Two Binder Helices against the ChsH2 C-terminal OB-Fold Domain

H30 stands out in this binding site: an aromatic, polar residue in a target loop, flanked by F29 and P31, with R32 just beyond. The target is the ChsH2 C-terminal OB-fold domain-containing protein from Alphaproteobacteria. Around the loop, the site takes in helix residues E4, Y7 and L8, a strand running from Y55 to V60, and the strand residues Y69, V71, L73 and R81 to M83. It is thus a mixture of greasy patches, hydroxyl groups and scattered charges.

Target sequence: MHPEQDYLAFLTEGRFMLQRAQGSGTYVFHPRVAAPGTGESDLEWVEASGDGVVYSTTVVRNKPPAEDYNVALIDLAEGVRMMGRVVGMDPAAVAIGMKVKAQVGEIDGKPAVLFTRVGA

The binder is a 67-residue minibinder that meets this surface with two helices. In the starting model, helix 1 lays I21, I24, F27, L28 and V31 along the strands and H30, while helix 2 contributes I44, Y48, E51, K54 and E58. Nothing here was measured: the structures are modelled, and the effects on binding are predictions obtained by scoring those modelled interfaces.

Starting binder sequence: GEEESEEDMSEEEIREAIKNIEKILQFLQEVLKDAAQEKDGPAIYRYYMKEFKKALAEYKKLRRRLN

Computed backbone of the complex, before any changes:
Amino acid sequence: MHPEQDYLAFLTEGRFMLQRAQGSGTYVFHPRVAAPGTGESDLEWVEASGDGVVYSTTVVRNKPPAEDYNVALIDLAEGVRMMGRVVGMDPAAVAIGMKVKAQVGEIDGKPAVLFTRVGA
Amino acid sequence: GEEESEEDMSEEEIREAIKNIEKILQFLQEVLKDAAQEKDGPAIYRYYMKEFKKALAEYKKLRRRLN
């Protein structure tokens, strides 16, 4: 069983998946073989809604030609927190409480979950 | 018009930015602790360690501005 490989394979297919413990119904992120705290190993893959809210945000500043980018903690509707990158806007304009939607994209040529601001 | 940018953050803005980065550092410390105990999670550990170092560098920049 290779949860990390499975997660990346889903991303390559354009699918953002989360694990969920079948006993408790609790969602889990990052990919792992057992739920933290409970030790439940009956984890199933479930398609994520993609809905989230920015919990915290910062800008990573780089030396040109590398661009600055946003790094955020996102509270997903499923009740898990993940690190994410908000794109499609000025990285410094990302704010706590901002509603975002996940999409599968790429970072440095590798599949990744990216977030965009949902309109007001 | 004139634009004043990142160099002229108010002390209040700097303190708010520090609080945000502290939340990120705390999250990363917890994830790294969990990943260090996982026998089969070295990529997760390496990824989050890289992110931790970047966030820590930004934190130190902001702290220096408070003098």
């Amino acid at each position: 069983m290779h949860p990390e490989q499975d997660y990346l394979a889903f991303l390559t297919e354009g699918r953002f998946m989360l694990q969920r413990a079948q006993g408790s119904g609790t969602y889990v992120f990052h990919p792992r073989v057992a739920a933290p705290g409970t030790g439940e190993s009956d984890l199933e893959w479930v398609e994520a809604s993609g809905d989230g809210v920015v919990y915290s945000t910062t800008v990573v500043r780089n030396k040109p030609p590398a661009e600055d980018y946003n790094v955020a903690l996102i509270d997903l509707a499923e009740g898990v927190r993940m690190m994410g990158r908000v794109v499609g806007m000025d990285p410094a304009a990302v704010a706590i409480g901002m509603k975002v939607k996940a999409q599968v994209g790429e970072i440095d040529g590798k599949p990744a979950v990216l977030f965009t601001r949902v309109g007001a | 018009g004139e634009e004043e940018s990142e160099e002229d953050m108010s002390e209040e803005e700097i303190r708010e930015a520090i609080k945000n980065i502290e939340k990120i550092l705390q999250f990363l410390q917890e994830v790294l602790k969990d990943a260090a105990q996982e026998k089969d999670g070295p990529a997760i550990y390496r990824y989050y360690m890289k992110e931790f170092k970047k966030a820590l560098a930004e934190y130190k920049k902001l702290r220096r501005r408070l003098n």

Each round changes the template, the best design so far, which at first is the starting binder.

1. Round 1 makes the replacement Y47M in helix 2, where Y47 only grazes the target's M83. Binding is predicted to stay about the same, and the template keeps Y47. M47 holds no lasting contact with the target, and the hydrogen bond from the binder's K54 to Y69 disappears too. Since Y47 had little contact to lose, the small effect is perhaps unsurprising.

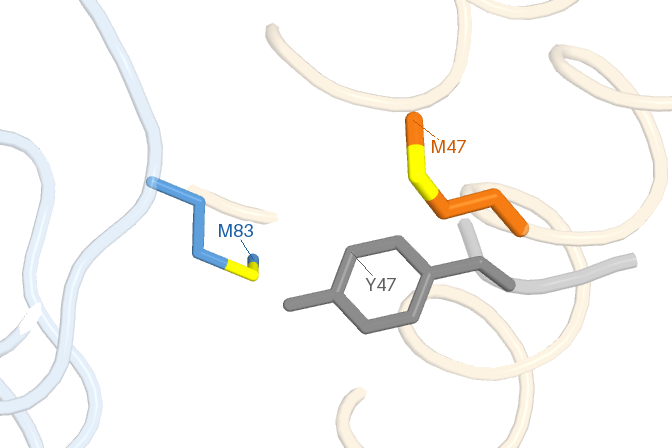
Binder replacement Y47M, with the old side chain in gray, the new one in orange and the target's M83 in blue. Dashes in these pictures mark polar contacts in a single prediction; the discussion ignores those that don't recur across predictions.

2. Round 2 is D34E, near the end of helix 1, where D34 lies close to the target's R32 with only slight contact. The calculation finds no real difference, so D34 stays. E34 does form a salt bridge with R32, and the binder's Y48 now rests against H30. Both acids carry the same negative charge, which may be why either one suits this place beside an arginine.

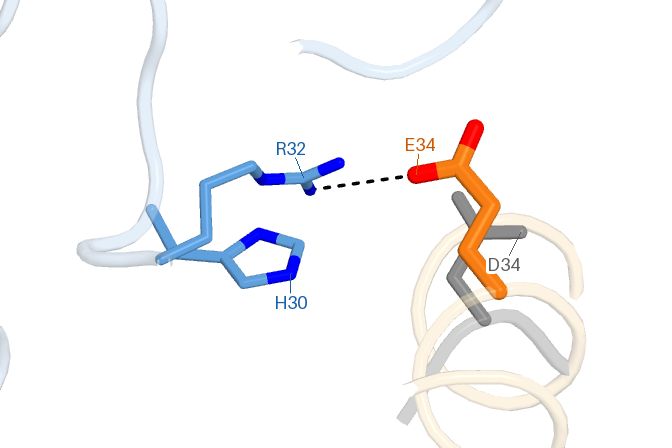
Binder replacement D34E beside the target's H30 and R32.

3. Round 3 is A43V, at the start of helix 2, where A43 makes slight contact with the target's E4. Predicted binding is essentially unchanged, and A43 is retained. V43 meets E4 just as lightly, while Y48 gains contact with H30. The added bulk is small and apparently finds little new surface.

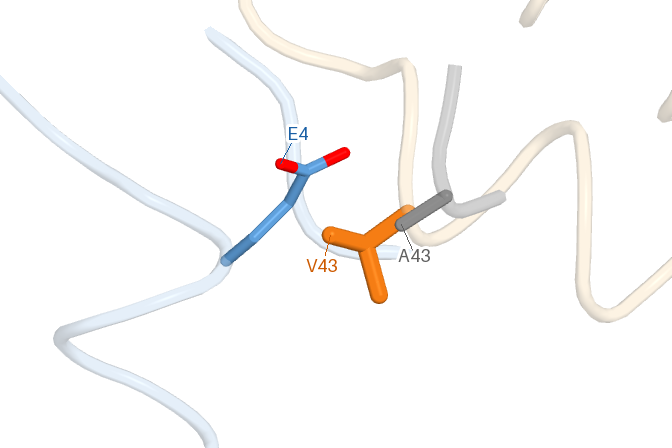
Binder replacement A43V near the target's E4.

4. Round 4 joins two helix 1 replacements, K23R and F27E. K23 lies against the target's Y55 and S56; F27 is buried against L73, R81 and M82. The pair is predicted to weaken binding, and neither change is kept. The model settles on no reliable placement for the variant, so its contacts cannot be read. A charged glutamate probably suits the greasy L73 and M82 poorly, though this round cannot separate the two changes.

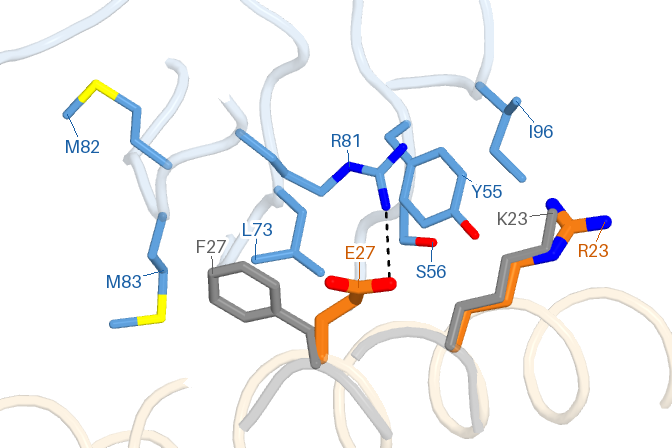
Binder replacements F27E and K23R, with the target's Y55, S56, L73, R81, M82, M83 and I96.

5. Round 5 is K54R in helix 2, where K54 hydrogen-bonds to the target's Y69. The variant is predicted to bind about as well as the template, which keeps K54. R54 merely brushes Y69, and Y48 again leans on H30. The positive charge is preserved, but the hydrogen bond is not, which suggests that this bond counts for little.

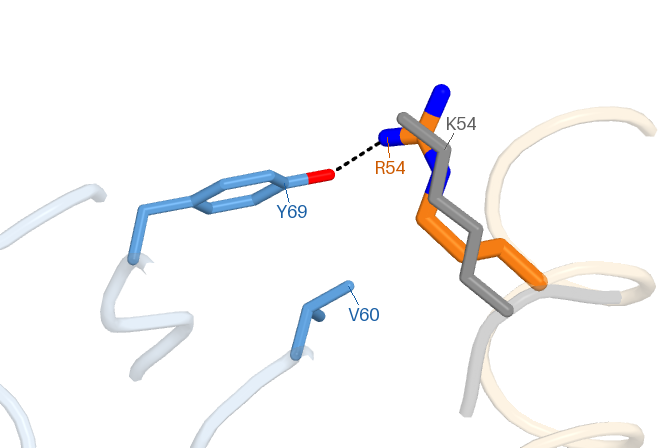
Binder replacement K54R near the target's V60 and Y69.

6. Round 6 combines I24V and E38Q, both in helix 1. I24 sits against the target's T57, T58 and L73, whereas E38 has no lasting contact. The complex is predicted to be neither stabilized nor destabilized, and the template stands. V24 touches V71 and L73, Q38 reaches R32, N20 gains contacts with T57, and Y48 meets H30; K54 loses its bond to Y69. Gains and losses may roughly cancel.

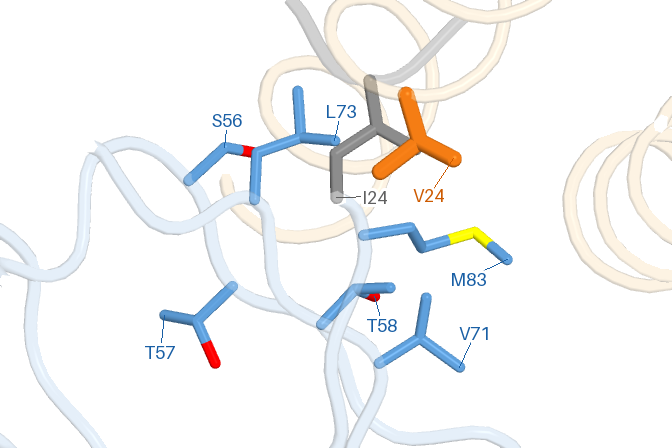
Binder replacement I24V, with the target's S56, T57, T58, V71, L73 and M83.

7. Round 7 pairs I24S in helix 1 with I44Y in helix 2. I24 covers the target's T57, T58 and L73; I44 touches E4 and H30. Together they are disfavored by the calculation, and both isoleucines remain. S24 trades its greasy contacts for a hydrogen bond to S56, and Y44 keeps H30 but not E4. N20's backbone bond to S56 and F27's contact with M82 are also lost. Small, polar serine probably fills the space beside L73 poorly, but the share of each change is unknown.

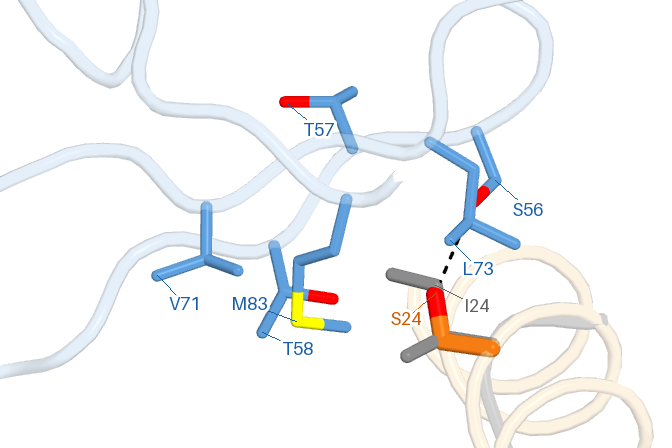
Binder replacement I24S, with the target's S56, T57, T58, V71, L73 and M83.

8. Round 8 tests K23R alone, at the helix 1 position resting on the target's Y55 and S56. Predicted binding barely moves, and K23 stays. R23 covers the same two residues, and N20 adds a hydrogen bond to S56. Two long, positively charged side chains appear interchangeable here. By implication, F27E was the likelier source of the loss in round 4.

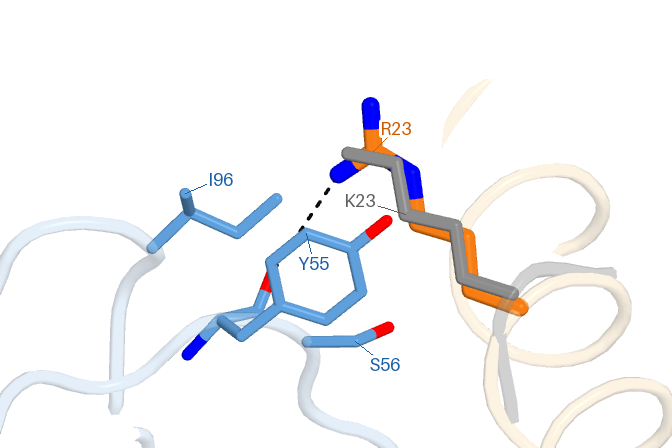
Binder replacement K23R near the target's Y55, S56 and I96.

9. Round 9 is I24K, again where I24 meets the target's T57, T58 and L73. This replacement is predicted to weaken binding severely, so I24 is kept. No trustworthy placement emerges for the variant, which leaves its contacts unknown. A likely reason is that lysine's charge is costly to bury beside L73.

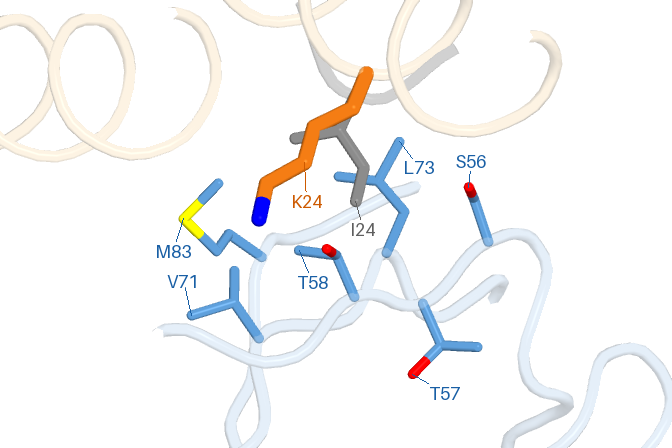
Binder replacement I24K, laid onto the earlier design's pose, with the target's S56, T57, T58, V71, L73 and M83.

10. Round 10 is I44F in helix 2, where I44 touches the target's E4 and H30. The change is predicted to strengthen binding greatly, and F44 enters the template. F44 spreads over E4, Y7, F29, H30 and P31, and its backbone hydrogen-bonds to E4. Nearby, A43's backbone also bonds to E4, while D40 bonds to E4's backbone and touches H2. K54 loses its bond to Y69. The larger aromatic ring probably suits this ring-rich corner of the target.

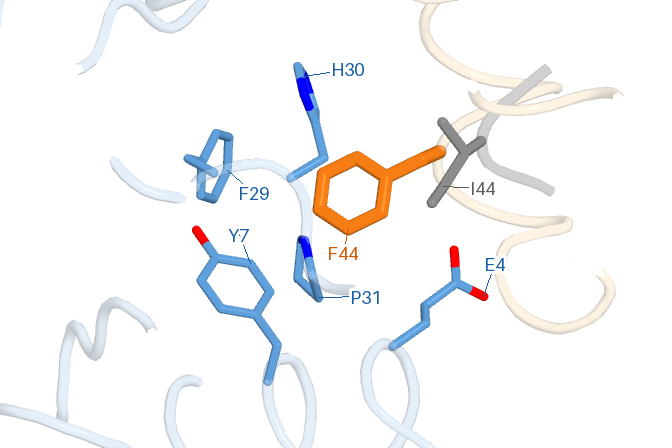
Binder replacement I44F, with the target's E4, Y7, F29, H30 and P31.

11. Round 11 returns to I24V, now alone and beside F44. In this template I24 touches the target's S56, T57, T58 and L73. The variant is predicted to bind far worse, and I24 stays. V24 keeps only L73; K54 loses a hydrogen bond to N62, while D34 gains H30. The shorter side chain covers less, yet a similar trim in round 6 cost nothing, so the contacts do not fully explain the size of this drop.

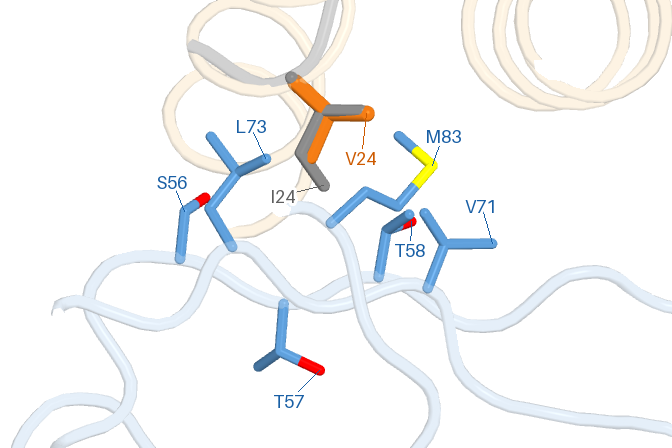
Binder replacement I24V in the template with F44, with the target's S56, T57, T58, V71, L73 and M83.

12. Round 12 joins E38Q, at the end of helix 1, with K54A in helix 2. E38 only skims the target's R32 and V33; K54 covers V60 and hydrogen-bonds to N62. The pair is predicted to stabilize the complex, and both changes are carried forward. Q38 still skims R32, and A54 keeps V60 but gives up the bond to N62. The visible contacts shrink, so they do not explain the gain, nor can it be assigned to either change.

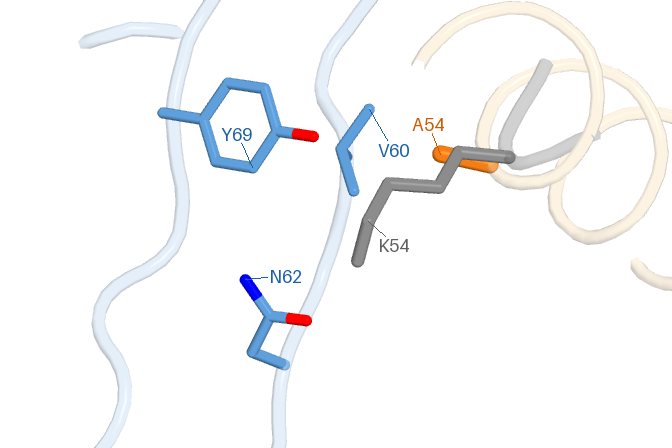
Binder replacement K54A, with the target's V60, N62 and Y69.

13. Round 13 is I21T in helix 1, where I21 rests on the target's T58. Binding is predicted to be much as before, and I21 remains. T21 still touches T58 and adds a hydrogen bond to it, while F27 loses M83. The new polar contact may make up for the smaller greasy surface.

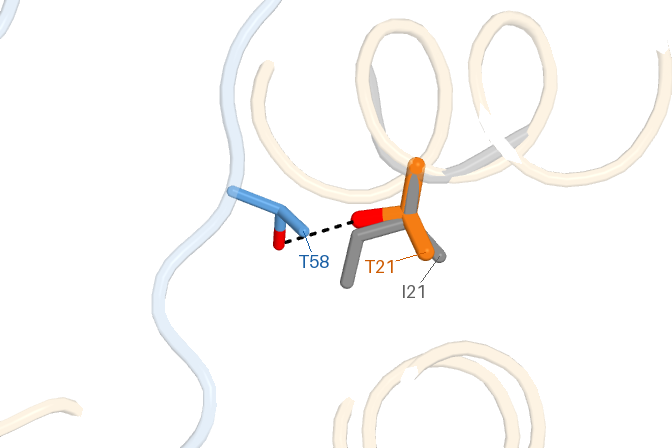
Binder replacement I21T beside the target's T58.

14. Round 14 combines I24V in helix 1 with Y48S in helix 2. I24 covers the target's S56, T57, T58 and L73; Y48 touches H30 and M83 and hydrogen-bonds to H30. The calculation sees little change, and neither replacement is adopted. V24 keeps only L73, S48 just skims M83, and F44 gives up E4, Y7 and F29. In return, Q38 reaches R32, Y47 reaches I107 and E51 reaches V71. Those gains hardly seem to match the losses, so the level result is unexplained.

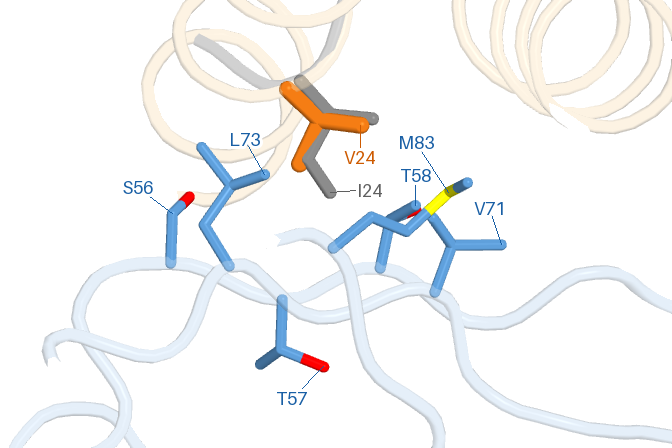
Binder replacement I24V in the template with Q38 and A54, with the target's S56, T57, T58, V71, L73 and M83.

15. Round 15 pairs E6M, in the loop before helix 1, with K23E in that helix. E6 lightly meets the target's R61, and K23 lies on Y55 and S56. Together they leave predicted binding about level, and the template keeps E6 and K23. M6 settles against R61, E23 skims Y55, S56 and L73, and E58 gains a salt bridge with R61. That new charge pair may offset the weaker contact at position 23.

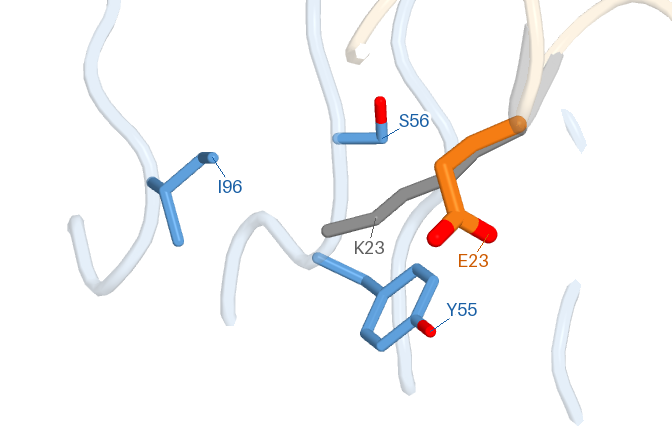
Binder replacement K23E near the target's Y55, S56 and I96.

16. Round 16 is F27Y in helix 1, where F27 covers the target's L73, R81, M82 and M83. The two versions are predicted to bind about equally, and F27 stays. Y27 touches the same four residues. Keeping the aromatic ring probably preserves what matters, with the extra hydroxyl making little difference.

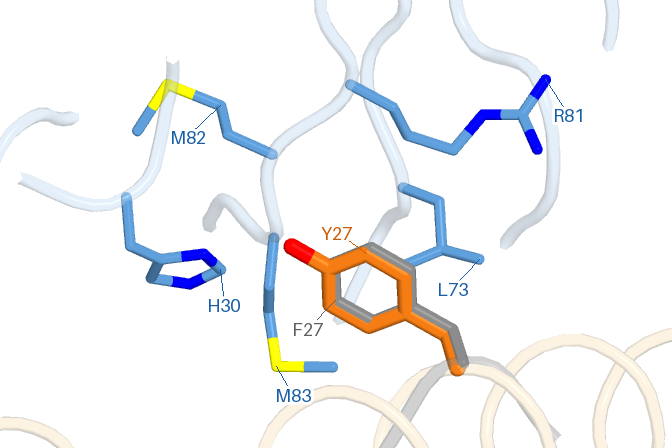
Binder replacement F27Y, with the target's H30, L73, R81, M82 and M83.

17. Round 17 joins Y48W and E51F in helix 2. Y48 touches the target's H30 and M83 and hydrogen-bonds to H30; E51 touches Y69 and M83, hydrogen-bonds to Y69 and forms a salt bridge with R85. The pair is predicted to destabilize the complex strongly, and both original residues remain. W48 and F51 are each left with M83 alone. E58 swaps its contact with V60 for a salt bridge with R61, and Q38 meets R32. Uncharged phenylalanine cannot replace the salt bridge to R85, a plausible part of the loss, though the two changes are not separated.

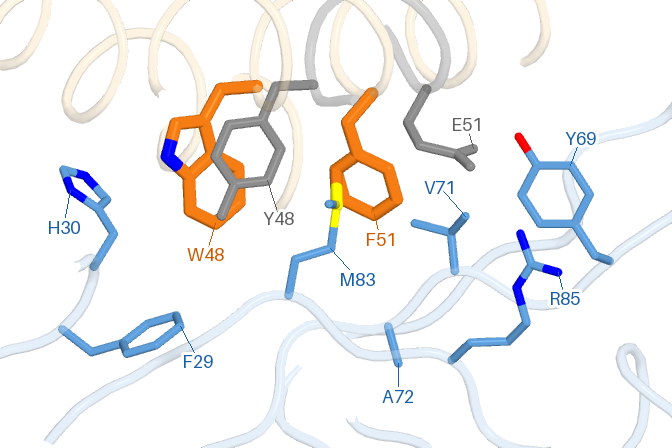
Binder replacements E51F and Y48W, with the target's F29, H30, Y69, V71, A72, M83 and R85.

18. Round 18 combines N20Q in helix 1 with G41M in the loop between the helices. N20's backbone hydrogen-bonds to the target's S56, and G41 only skims E4. The pair is favored by the calculation, and both changes join the template. Q20 keeps the backbone bond, adds another hydrogen bond to S56 and touches I96; M41 covers E4 and H30. D40 also gains a salt bridge with R32, Y47 reaches I107, and Y48 bonds to M83's backbone, while F27 loses M83. Both new side chains are longer and may simply reach more of the target, but their shares are unknown.

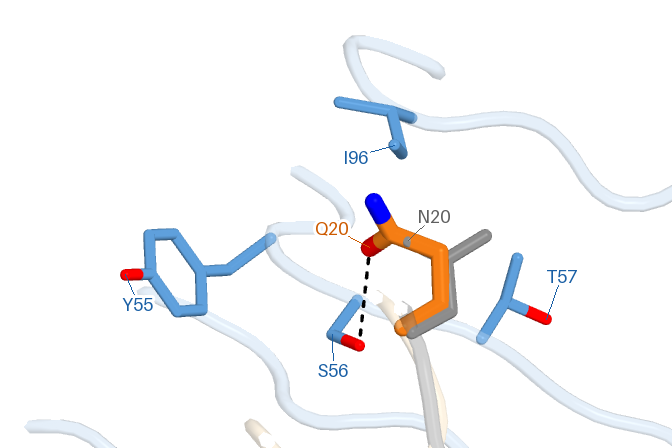
Binder replacement N20Q, with the target's Y55, S56, T57 and I96.

19. Round 19 pairs I21A with A35L, both in helix 1. I21 rests on the target's T58, while A35 has no lasting contact. Predicted binding holds about steady, and the template is unchanged. A21 just skims T58, L35 settles on H30, and M41, E51 and E58 gain P31, V71 and V59 respectively; D40 loses its salt bridge with R32. Greasy contact gained at position 35 may balance what is lost at 21.

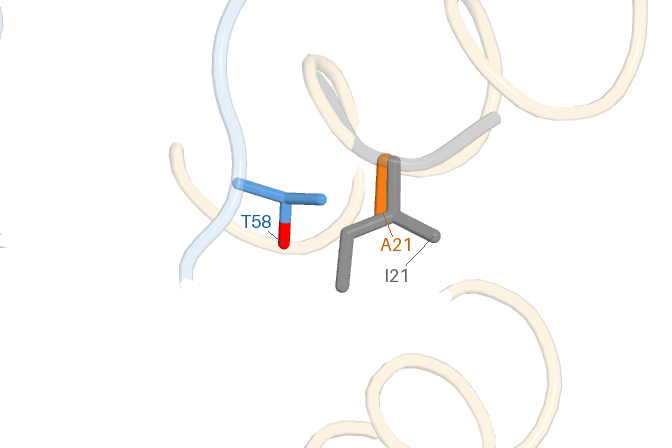
Binder replacement I21A beside the target's T58.

The best design overall is therefore the template from round 18, carrying N20Q, E38Q, G41M, I44F and K54A. It is predicted to bind far better than the starting binder.

Final binder sequence: GEEESEEDMSEEEIREAIKQIEKILQFLQEVLKDAAQQKDMPAFYRYYMKEFKAALAEYKKLRRRLN

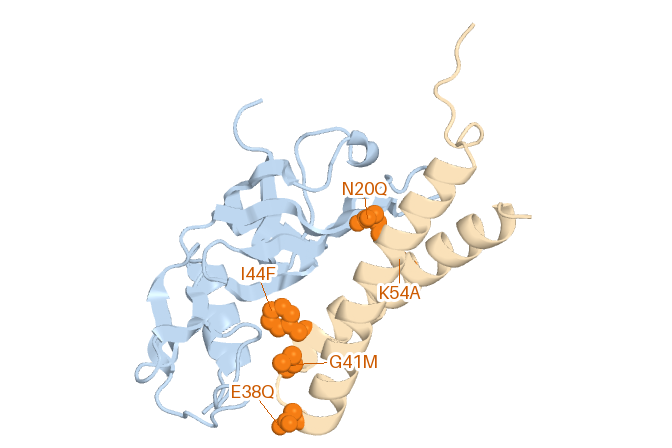
The whole final complex, with the target in pale blue, the binder in pale orange and the side chains that differ from the start as orange spheres.

What this target wants, according to the predictions, is first an aromatic side chain at binder position 44, facing E4, Y7, F29, H30 and P31. Phenylalanine there gives the clearest gain from a single change. Tyrosine was tried only alongside I24S, so its own merit is open. Position 24, over S56 to T58, V71 and L73, favors isoleucine. Lysine is strongly disfavored, and serine belongs to a losing pair. Valine is risky: alone it is far worse, yet it is neutral in two pairs. Position 27, against L73, R81 and M82, favors an aromatic ring, either phenylalanine or tyrosine, and glutamate is best avoided.

Polar and charged partners matter around this core. Keeping E51 near Y69 and R85 is the cautious choice, because replacing it together with Y48 is strongly disfavored; Y48S in another pair is neutral, so the need for tyrosine at 48 is less certain. An acid at 34, aspartate or glutamate, suits R32. Glutamine at 20 and methionine at 41 are favored as a pair, as are glutamine at 38 and alanine at 54, with the credit unsplit in both cases.

Other positions are forgiving. Position 23 accepts lysine or arginine, and glutamate in a pair; position 21 accepts threonine, and alanine in a pair. The predictions favor putting aromatic and greasy bulk at 44, 24 and 27, keeping charge out of 24 and 27, and placing acids where the target offers arginines.